Mutating a minibinder against a Nocardia recombinase domain protein

The target was a resolvase/invertase-type recombinase catalytic domain-containing protein from Nocardia.

Target sequence: MTRPYMAPRPLGSSLPKAVGYLRLELSGSAWEREELALLELAGQHRYDLVKTLRIGPQVWEPVSRLLIVVRRMGAEAVVTPTLDHVGAPEEVQRVCHLIVGSPGLILPRLNSFGGGR

Starting binder sequence: EKMTFEEFLEENRPFFAEIFRRRFPKYAKKNGGSPNFPGDFEKYMEKKLRSMFRDLLNDNDDEQ

In silico complex, binder last:
């Protein structure tokens, strides 16, 4: 018995959760296509995309709002089209993984202290 | 589902403390880099935080 086996059935209801993130001033008219692309991106990485935030330019502290939603939903990742939507990726990485569509990147969750040893 | 605004502030205190330090650094320095919870949040950010709270209770990122 070299490894504990977990149920090998990665059922959709058992997948870890992700939250999509779009800044509408960057998406422009493409926002629907980008939202569909985020659904596909999350699925490719085996995440259940439970919500996508579409954030207008007037929204105060959009990344903090995103991260509060991430924690409330119990999500383990954010999916977004490009890094420009997020700005400073380390803010997201302190809380969860950041999955970027273009260029295709996975920026893993950072351990801010203690856990990184 | 019956979270109060005060509970919202406490549950998300680290996020709001970081926002406060970034936006009001002069006031944060007076307190050794830590805001006076919840008074500084209410004094300087209440309208914005109440708006965020309302949006999150509705589970809705669209304007109504």

All structures and outcomes here were computed predictions, and none was measured in a laboratory.

The first mutant changed binder asparagine 12 to glycine and phenylalanine 16 to tyrosine. In this variant, the predicted interaction with the target was greatly weakened. Asn12 had rested against target Ile68 and hydrogen-bonded to target Arg71, whereas glycine only grazed the arginine. Tyr16 still met Ile68, but the binder shifted and neighbouring contacts rearranged. Glycine may also have loosened the first helix, though neither mutation was tested alone. The starting design remained the current lead.

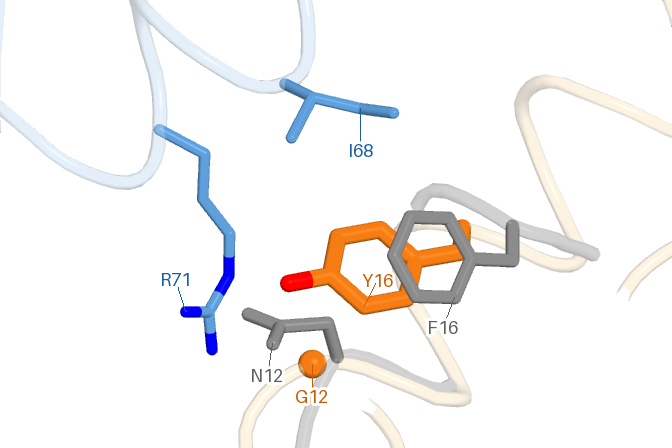
Asparagine 12 to glycine and phenylalanine 16 to tyrosine near target Ile68 and Arg71, with the old binder laid onto the new pose, old side chains in gray, new ones in orange and target residues in blue. Here and below, any dashes link polar atoms that lie close in one sampled model; the text goes by what most predictions agree on, which may be fewer bonds.

Given glutamate 18 to glutamine and leucine 56 to phenylalanine, the binder was expected to bind worse than the current lead. Position 18 lost only a faint contact with target Arg94. Phe56 lay against target Ile68 and Arg72 but lacked leucine's backbone hydrogen bond to Arg72, and binder Ile19 parted from target Ser64. A new salt bridge from binder Asp59 to target Arg65 apparently did not compensate.

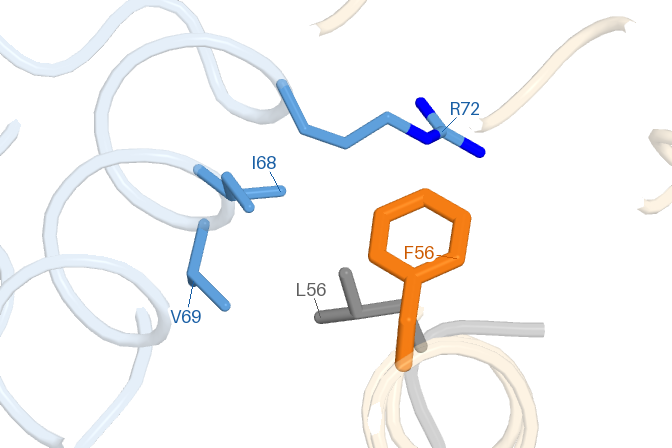
Leucine 56 to phenylalanine, beside target Ile68, Val69 and Arg72.

Changing phenylalanine 15 to leucine and phenylalanine 16 to asparagine, within the binder's first helix, disfavored binding in the model. Phe15 had reached target Leu67, Ile68, Arg71 and Val95, of which leucine kept Leu67 and Ile68. The polar Asn16 gave up its predecessor's contact with Ile68. Poorer coverage of this hydrophobic patch was a plausible cause.

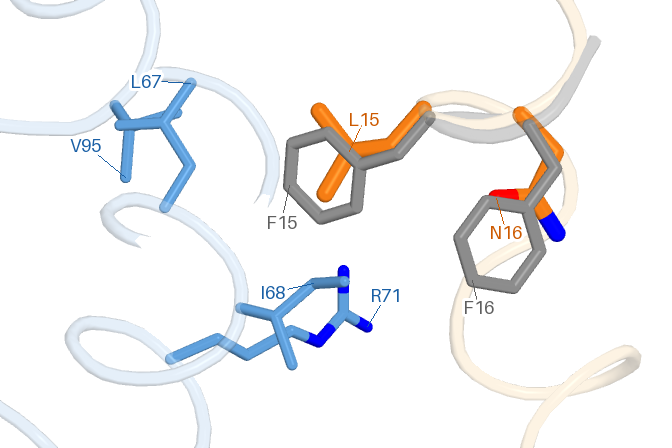
Phenylalanine 15 to leucine and phenylalanine 16 to asparagine, with target Leu67, Ile68, Arg71 and Val95.

The next mutant carried isoleucine 19 to valine and aspartate 61 to threonine; predicted binding diminished. In the first helix, the shorter Val19 retained target Trp60 and Glu61 but no longer reached Ser64, and binder Phe15 lost target Val95. Binder position 61 made no stable contact in either form, which pointed tentatively to the valine.

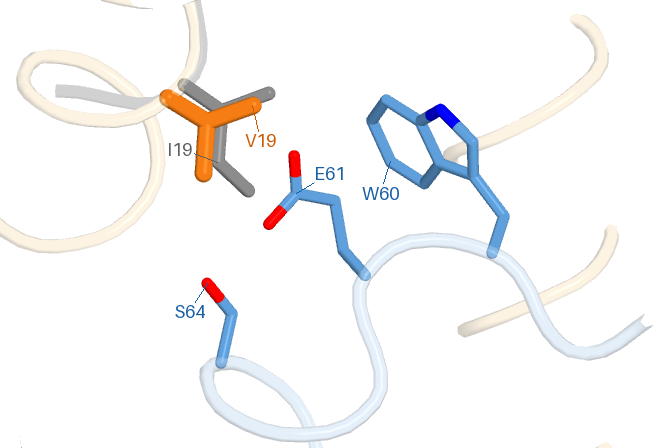
Isoleucine 19 to valine, facing target Trp60, Glu61 and Ser64.

For lysine 48 to phenylalanine with aspartate 59 to valine, the computed verdict was strongly destabilizing for binding. Lys48, in the binder's third helix, had leaned on target Trp60, while Asp59, in the loop that formed its tail, had made salt bridges with target Lys51 and Arg72. Valine could not supply that negative charge, but the mutant could not be placed reliably on the target, so its contacts were unknown.

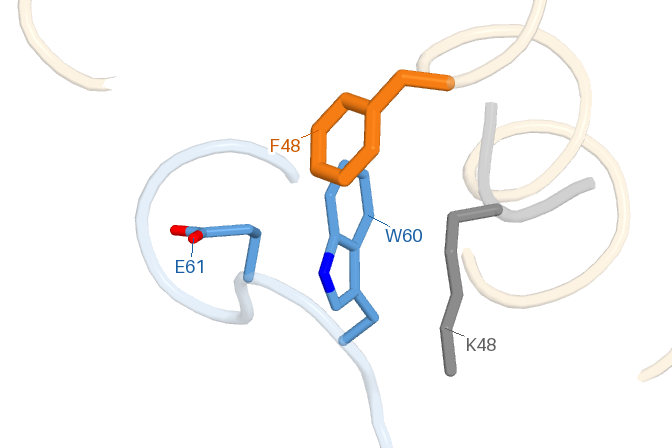
Lysine 48 to phenylalanine, laid onto the earlier design's pose beside target Trp60 and Glu61.

In the variant with leucine 49 to phenylalanine and aspartate 61 to asparagine, the modelled interaction was much weaker. Binder Leu49 had been among the side chains surrounding target Trp60, while binder Asp61 had no steady partner. A bulky ring may have crowded the tryptophan, although no dependable structure emerged to show it.

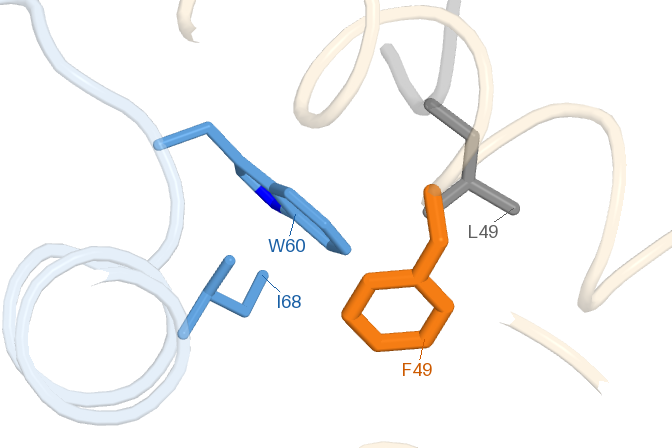
Leucine 49 to phenylalanine, near target Trp60 and Ile68.

With arginine 23 to asparagine and aspartate 62 to tryptophan, the binder was expected to bind far worse. Its Arg23 had lain against target Trp60 and formed a salt bridge with target Glu61, while its Asp62 had only brushed target Arg54. The new binding geometry was uncertain, but a short, neutral asparagine seemed unlikely to replace either arginine's reach or its charge.

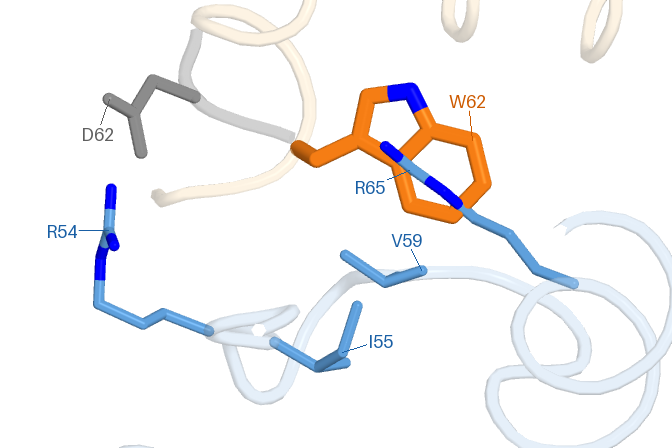
Aspartate 62 to tryptophan, laid onto the earlier design's pose near target Arg54, Ile55, Val59 and Arg65.

Mutating arginine 22 to phenylalanine and aspartate 62 to glutamate heavily disfavored predicted binding. Binder Arg22 had also formed a salt bridge with target Glu61. Because the tail mutation kept its charge at a marginal contact, losing this bridge looked the likelier cause, though the complex was too uncertain to confirm that.

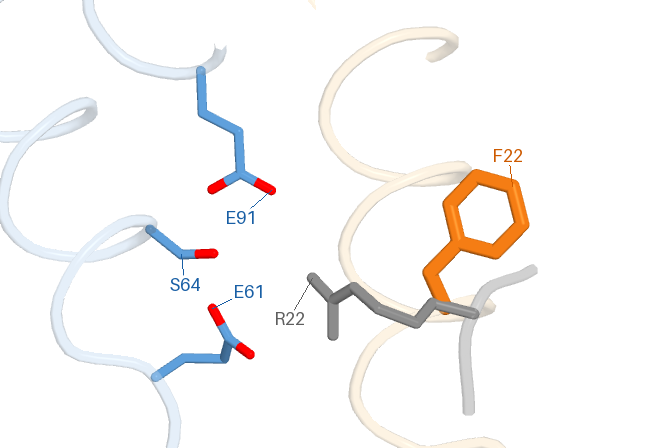
Arginine 22 to phenylalanine, with target Glu61, Ser64 and Glu91.

Another mutant combined arginine 23 to isoleucine with leucine 49 to valine; computed binding fell sharply. Both original side chains had touched target Trp60, and the arginine had paired with target Glu61. No trustworthy placement was found, perhaps because the mutations removed a charge and shortened the tryptophan's neighbours at once.

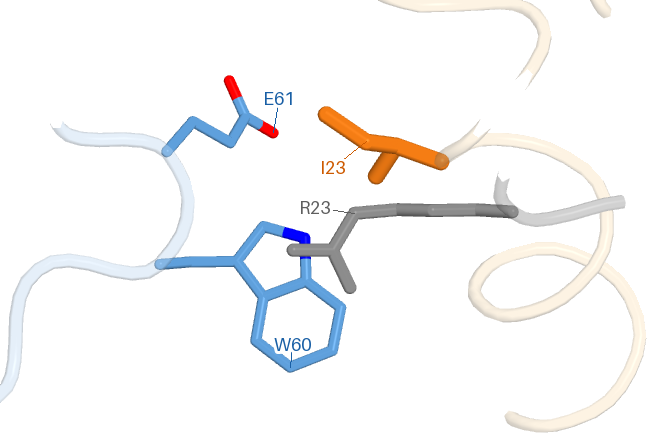
Arginine 23 to isoleucine, beside target Trp60 and Glu61.

For phenylalanine 15 to isoleucine with aspartate 62 to valine, the predicted verdict was stabilizing for binding. Ile15 kept target Leu67 and Ile68, gave up Arg71 and Val95, and added Ser64. In the tail, Val62 settled against target Val59, and binder Asp61 gained a salt bridge with target Lys51. Either a better fit on the target helix or a better anchored tail could have accounted for the gain. This mutant became the current lead, and both mutations were carried forward.

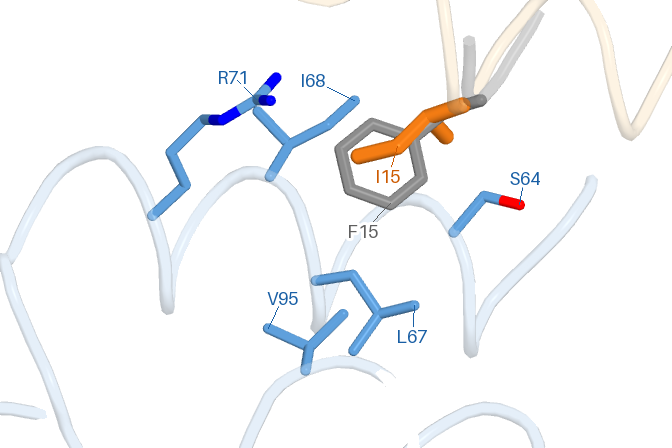
Phenylalanine 15 to isoleucine, among target Ser64, Leu67, Ile68, Arg71 and Val95.

In the variant with isoleucine 19 to tyrosine and glutamine 64 to methionine, the predicted interaction was far weaker than the current lead's. Binder Ile19 had nestled against target Trp60, Glu61 and Ser64, whereas binder Gln64 had merely skimmed a target loop. The mutant had no reliable placement. Together with the earlier valine result, this suggested that position 19 tolerated little change in size.

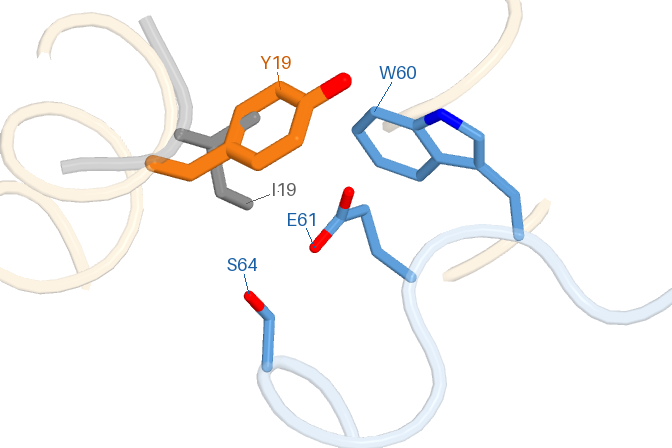
Isoleucine 19 to tyrosine, facing target Trp60, Glu61 and Ser64.

Given glutamate 18 to leucine and leucine 57 to methionine, the binder was expected to bind about as well as before. Position 18 had no lasting target contact with either side chain. In the third helix, Met57 turned a glancing contact with target Arg72 into closer packing, without evident benefit. Neither mutation was kept.

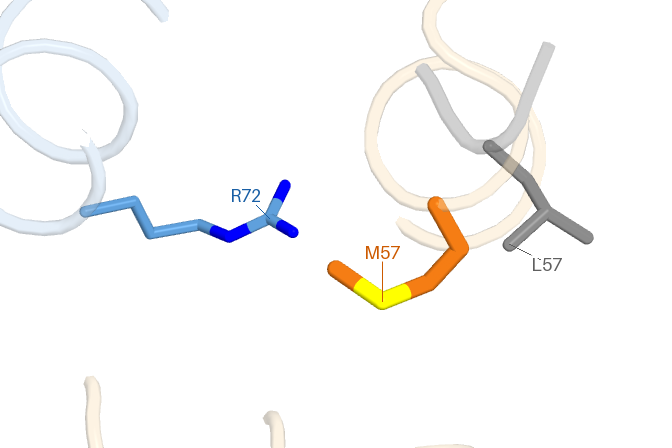
Leucine 57 to methionine, next to target Arg72.

Changing leucine 57 to tyrosine and glutamine 64 to alanine had a roughly neutral influence on modelled binding. Tyr57 also pressed against target Arg72, while Ala64 lost glutamine's light touch on target Gly56, Pro57 and Gln58. Binder Asp61 and Val62 let go of target Lys51 and Val59, respectively. The gain and losses may have cancelled, or each may have mattered little. The current lead stood.

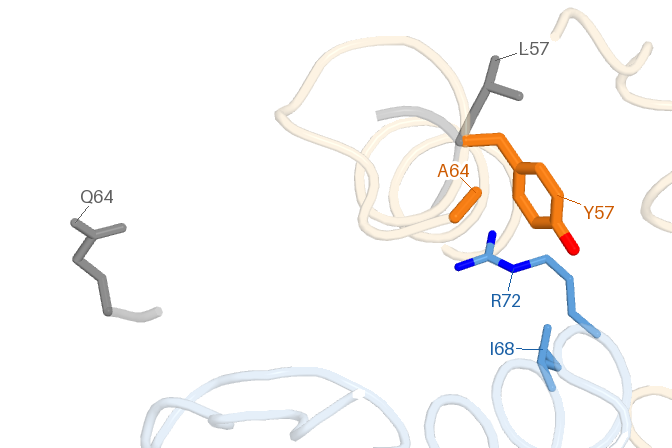
Leucine 57 to tyrosine and glutamine 64 to alanine, with the old binder laid onto the new pose and target Ile68 and Arg72 drawn.

The next mutant carried phenylalanine 8 to glycine and glutamate 18 to proline; predicted binding was greatly diminished. In the current lead, Phe8 had helped cover target Ile68, while Glu18 had no steady partner. Glycine removed that ring, and both new residues are poor helix formers. Damage to the first helix was therefore plausible, although the resulting complex was too uncertain to interpret.

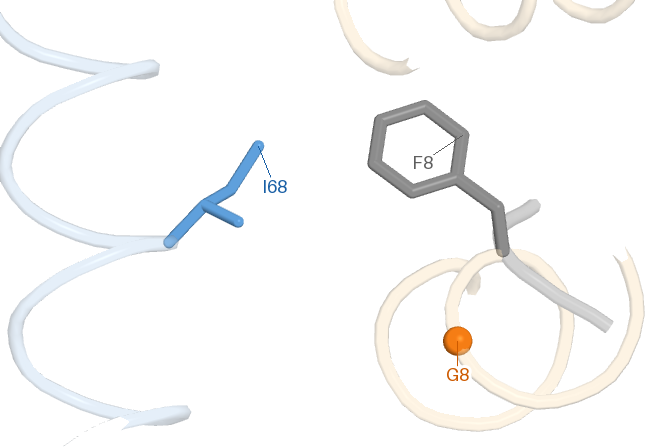
Phenylalanine 8 to glycine, laid onto the earlier design's pose beside target Ile68.

For isoleucine 15 to serine with lysine 48 to glutamate, the computed verdict was destabilizing for binding. Ser15 gained a hydrogen bond to target Arg71 but abandoned the packing against target Ser64, Leu67 and Ile68, probably a poor trade on a largely hydrophobic surface. Glu48 still touched target Trp60, though its reversed charge may also have contributed.

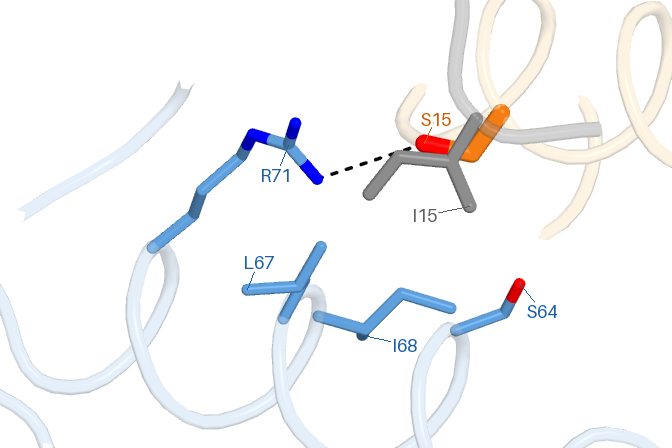
Isoleucine 15 to serine, with target Ser64, Leu67, Ile68 and Arg71.

In the variant with asparagine 12 to phenylalanine and glutamate 63 to isoleucine, the predicted interaction was strengthened. Phe12 kept asparagine's contact with target Ile68 and extended to Arg71. Binder Glu63 had hardly engaged the target, but Ile63 formed backbone-to-backbone hydrogen bonds with target Arg54 and Gly56 and tucked its side chain against Ile55, Val59 and Arg65. Isoleucine's preference for an extended backbone may have helped the tail pair with the target strand. Nearby contacts adjusted, with binder Val62 leaving target Val59. Neither mutation could be credited alone, and both were kept.

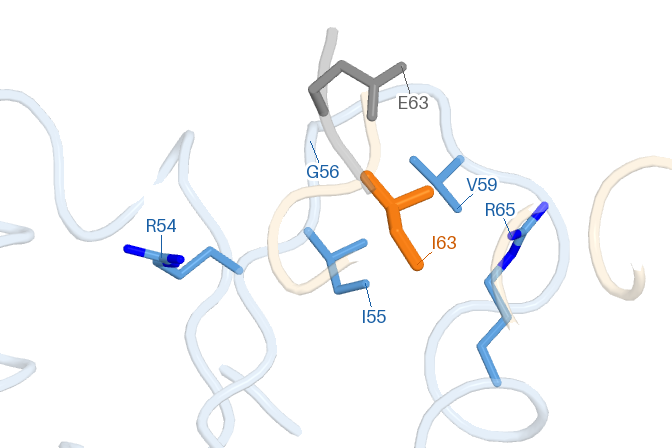
Glutamate 63 to isoleucine, among target Arg54, Ile55, Gly56, Val59 and Arg65.

This mutant was the best design overall, with a confidently modelled interface and far better predicted binding than the start. It carried asparagine 12 to phenylalanine, phenylalanine 15 to isoleucine, aspartate 62 to valine and glutamate 63 to isoleucine.

Final binder sequence: EKMTFEEFLEEFRPIFAEIFRRRFPKYAKKNGGSPNFPGDFEKYMEKKLRSMFRDLLNDNDVIQ

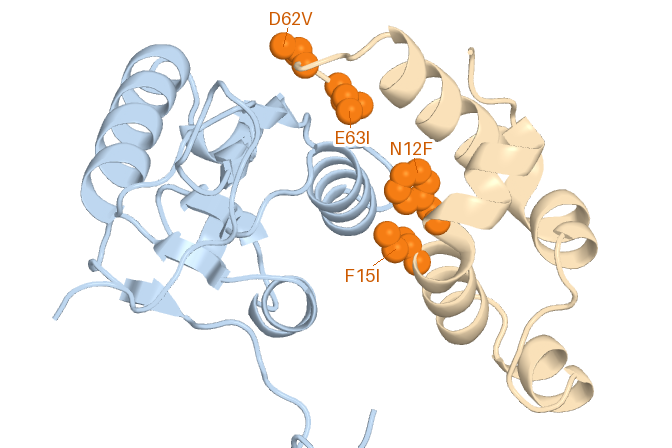
The whole final complex, with the target in pale blue, the binder in pale orange and side chains that differ from the start as orange spheres.

The predictions favored a binder that covered the target helix around Leu67 and Ile68 with hydrophobic side chains: phenylalanines at binder positions 8, 12 and 16, isoleucine at 15 and leucine at 56. Around target Trp60, they favored the aliphatic surfaces of binder Ile19, Met45, Lys48, Leu49 and Met52. Complementary charges bordered these patches, with binder Arg22 and Arg23 meeting target Glu61, and binder Asp55, Asp59 and Asp61 meeting the target's basic Arg65, Lys51 and Arg54. In the tail, the preferred design had branched hydrophobic residues at 62 and 63 and a backbone paired with the target strand.

Binder positions 18, 57 and 64 tolerated some substitutions without predicted gain. Since mutations came in pairs, single-site lessons remained inferences, but the predictions argued against glycine or proline in the first helix, small polar residues at 15 or 16, resizing the side chains at 19 or 49, and removing the charges at 22, 23 or 59.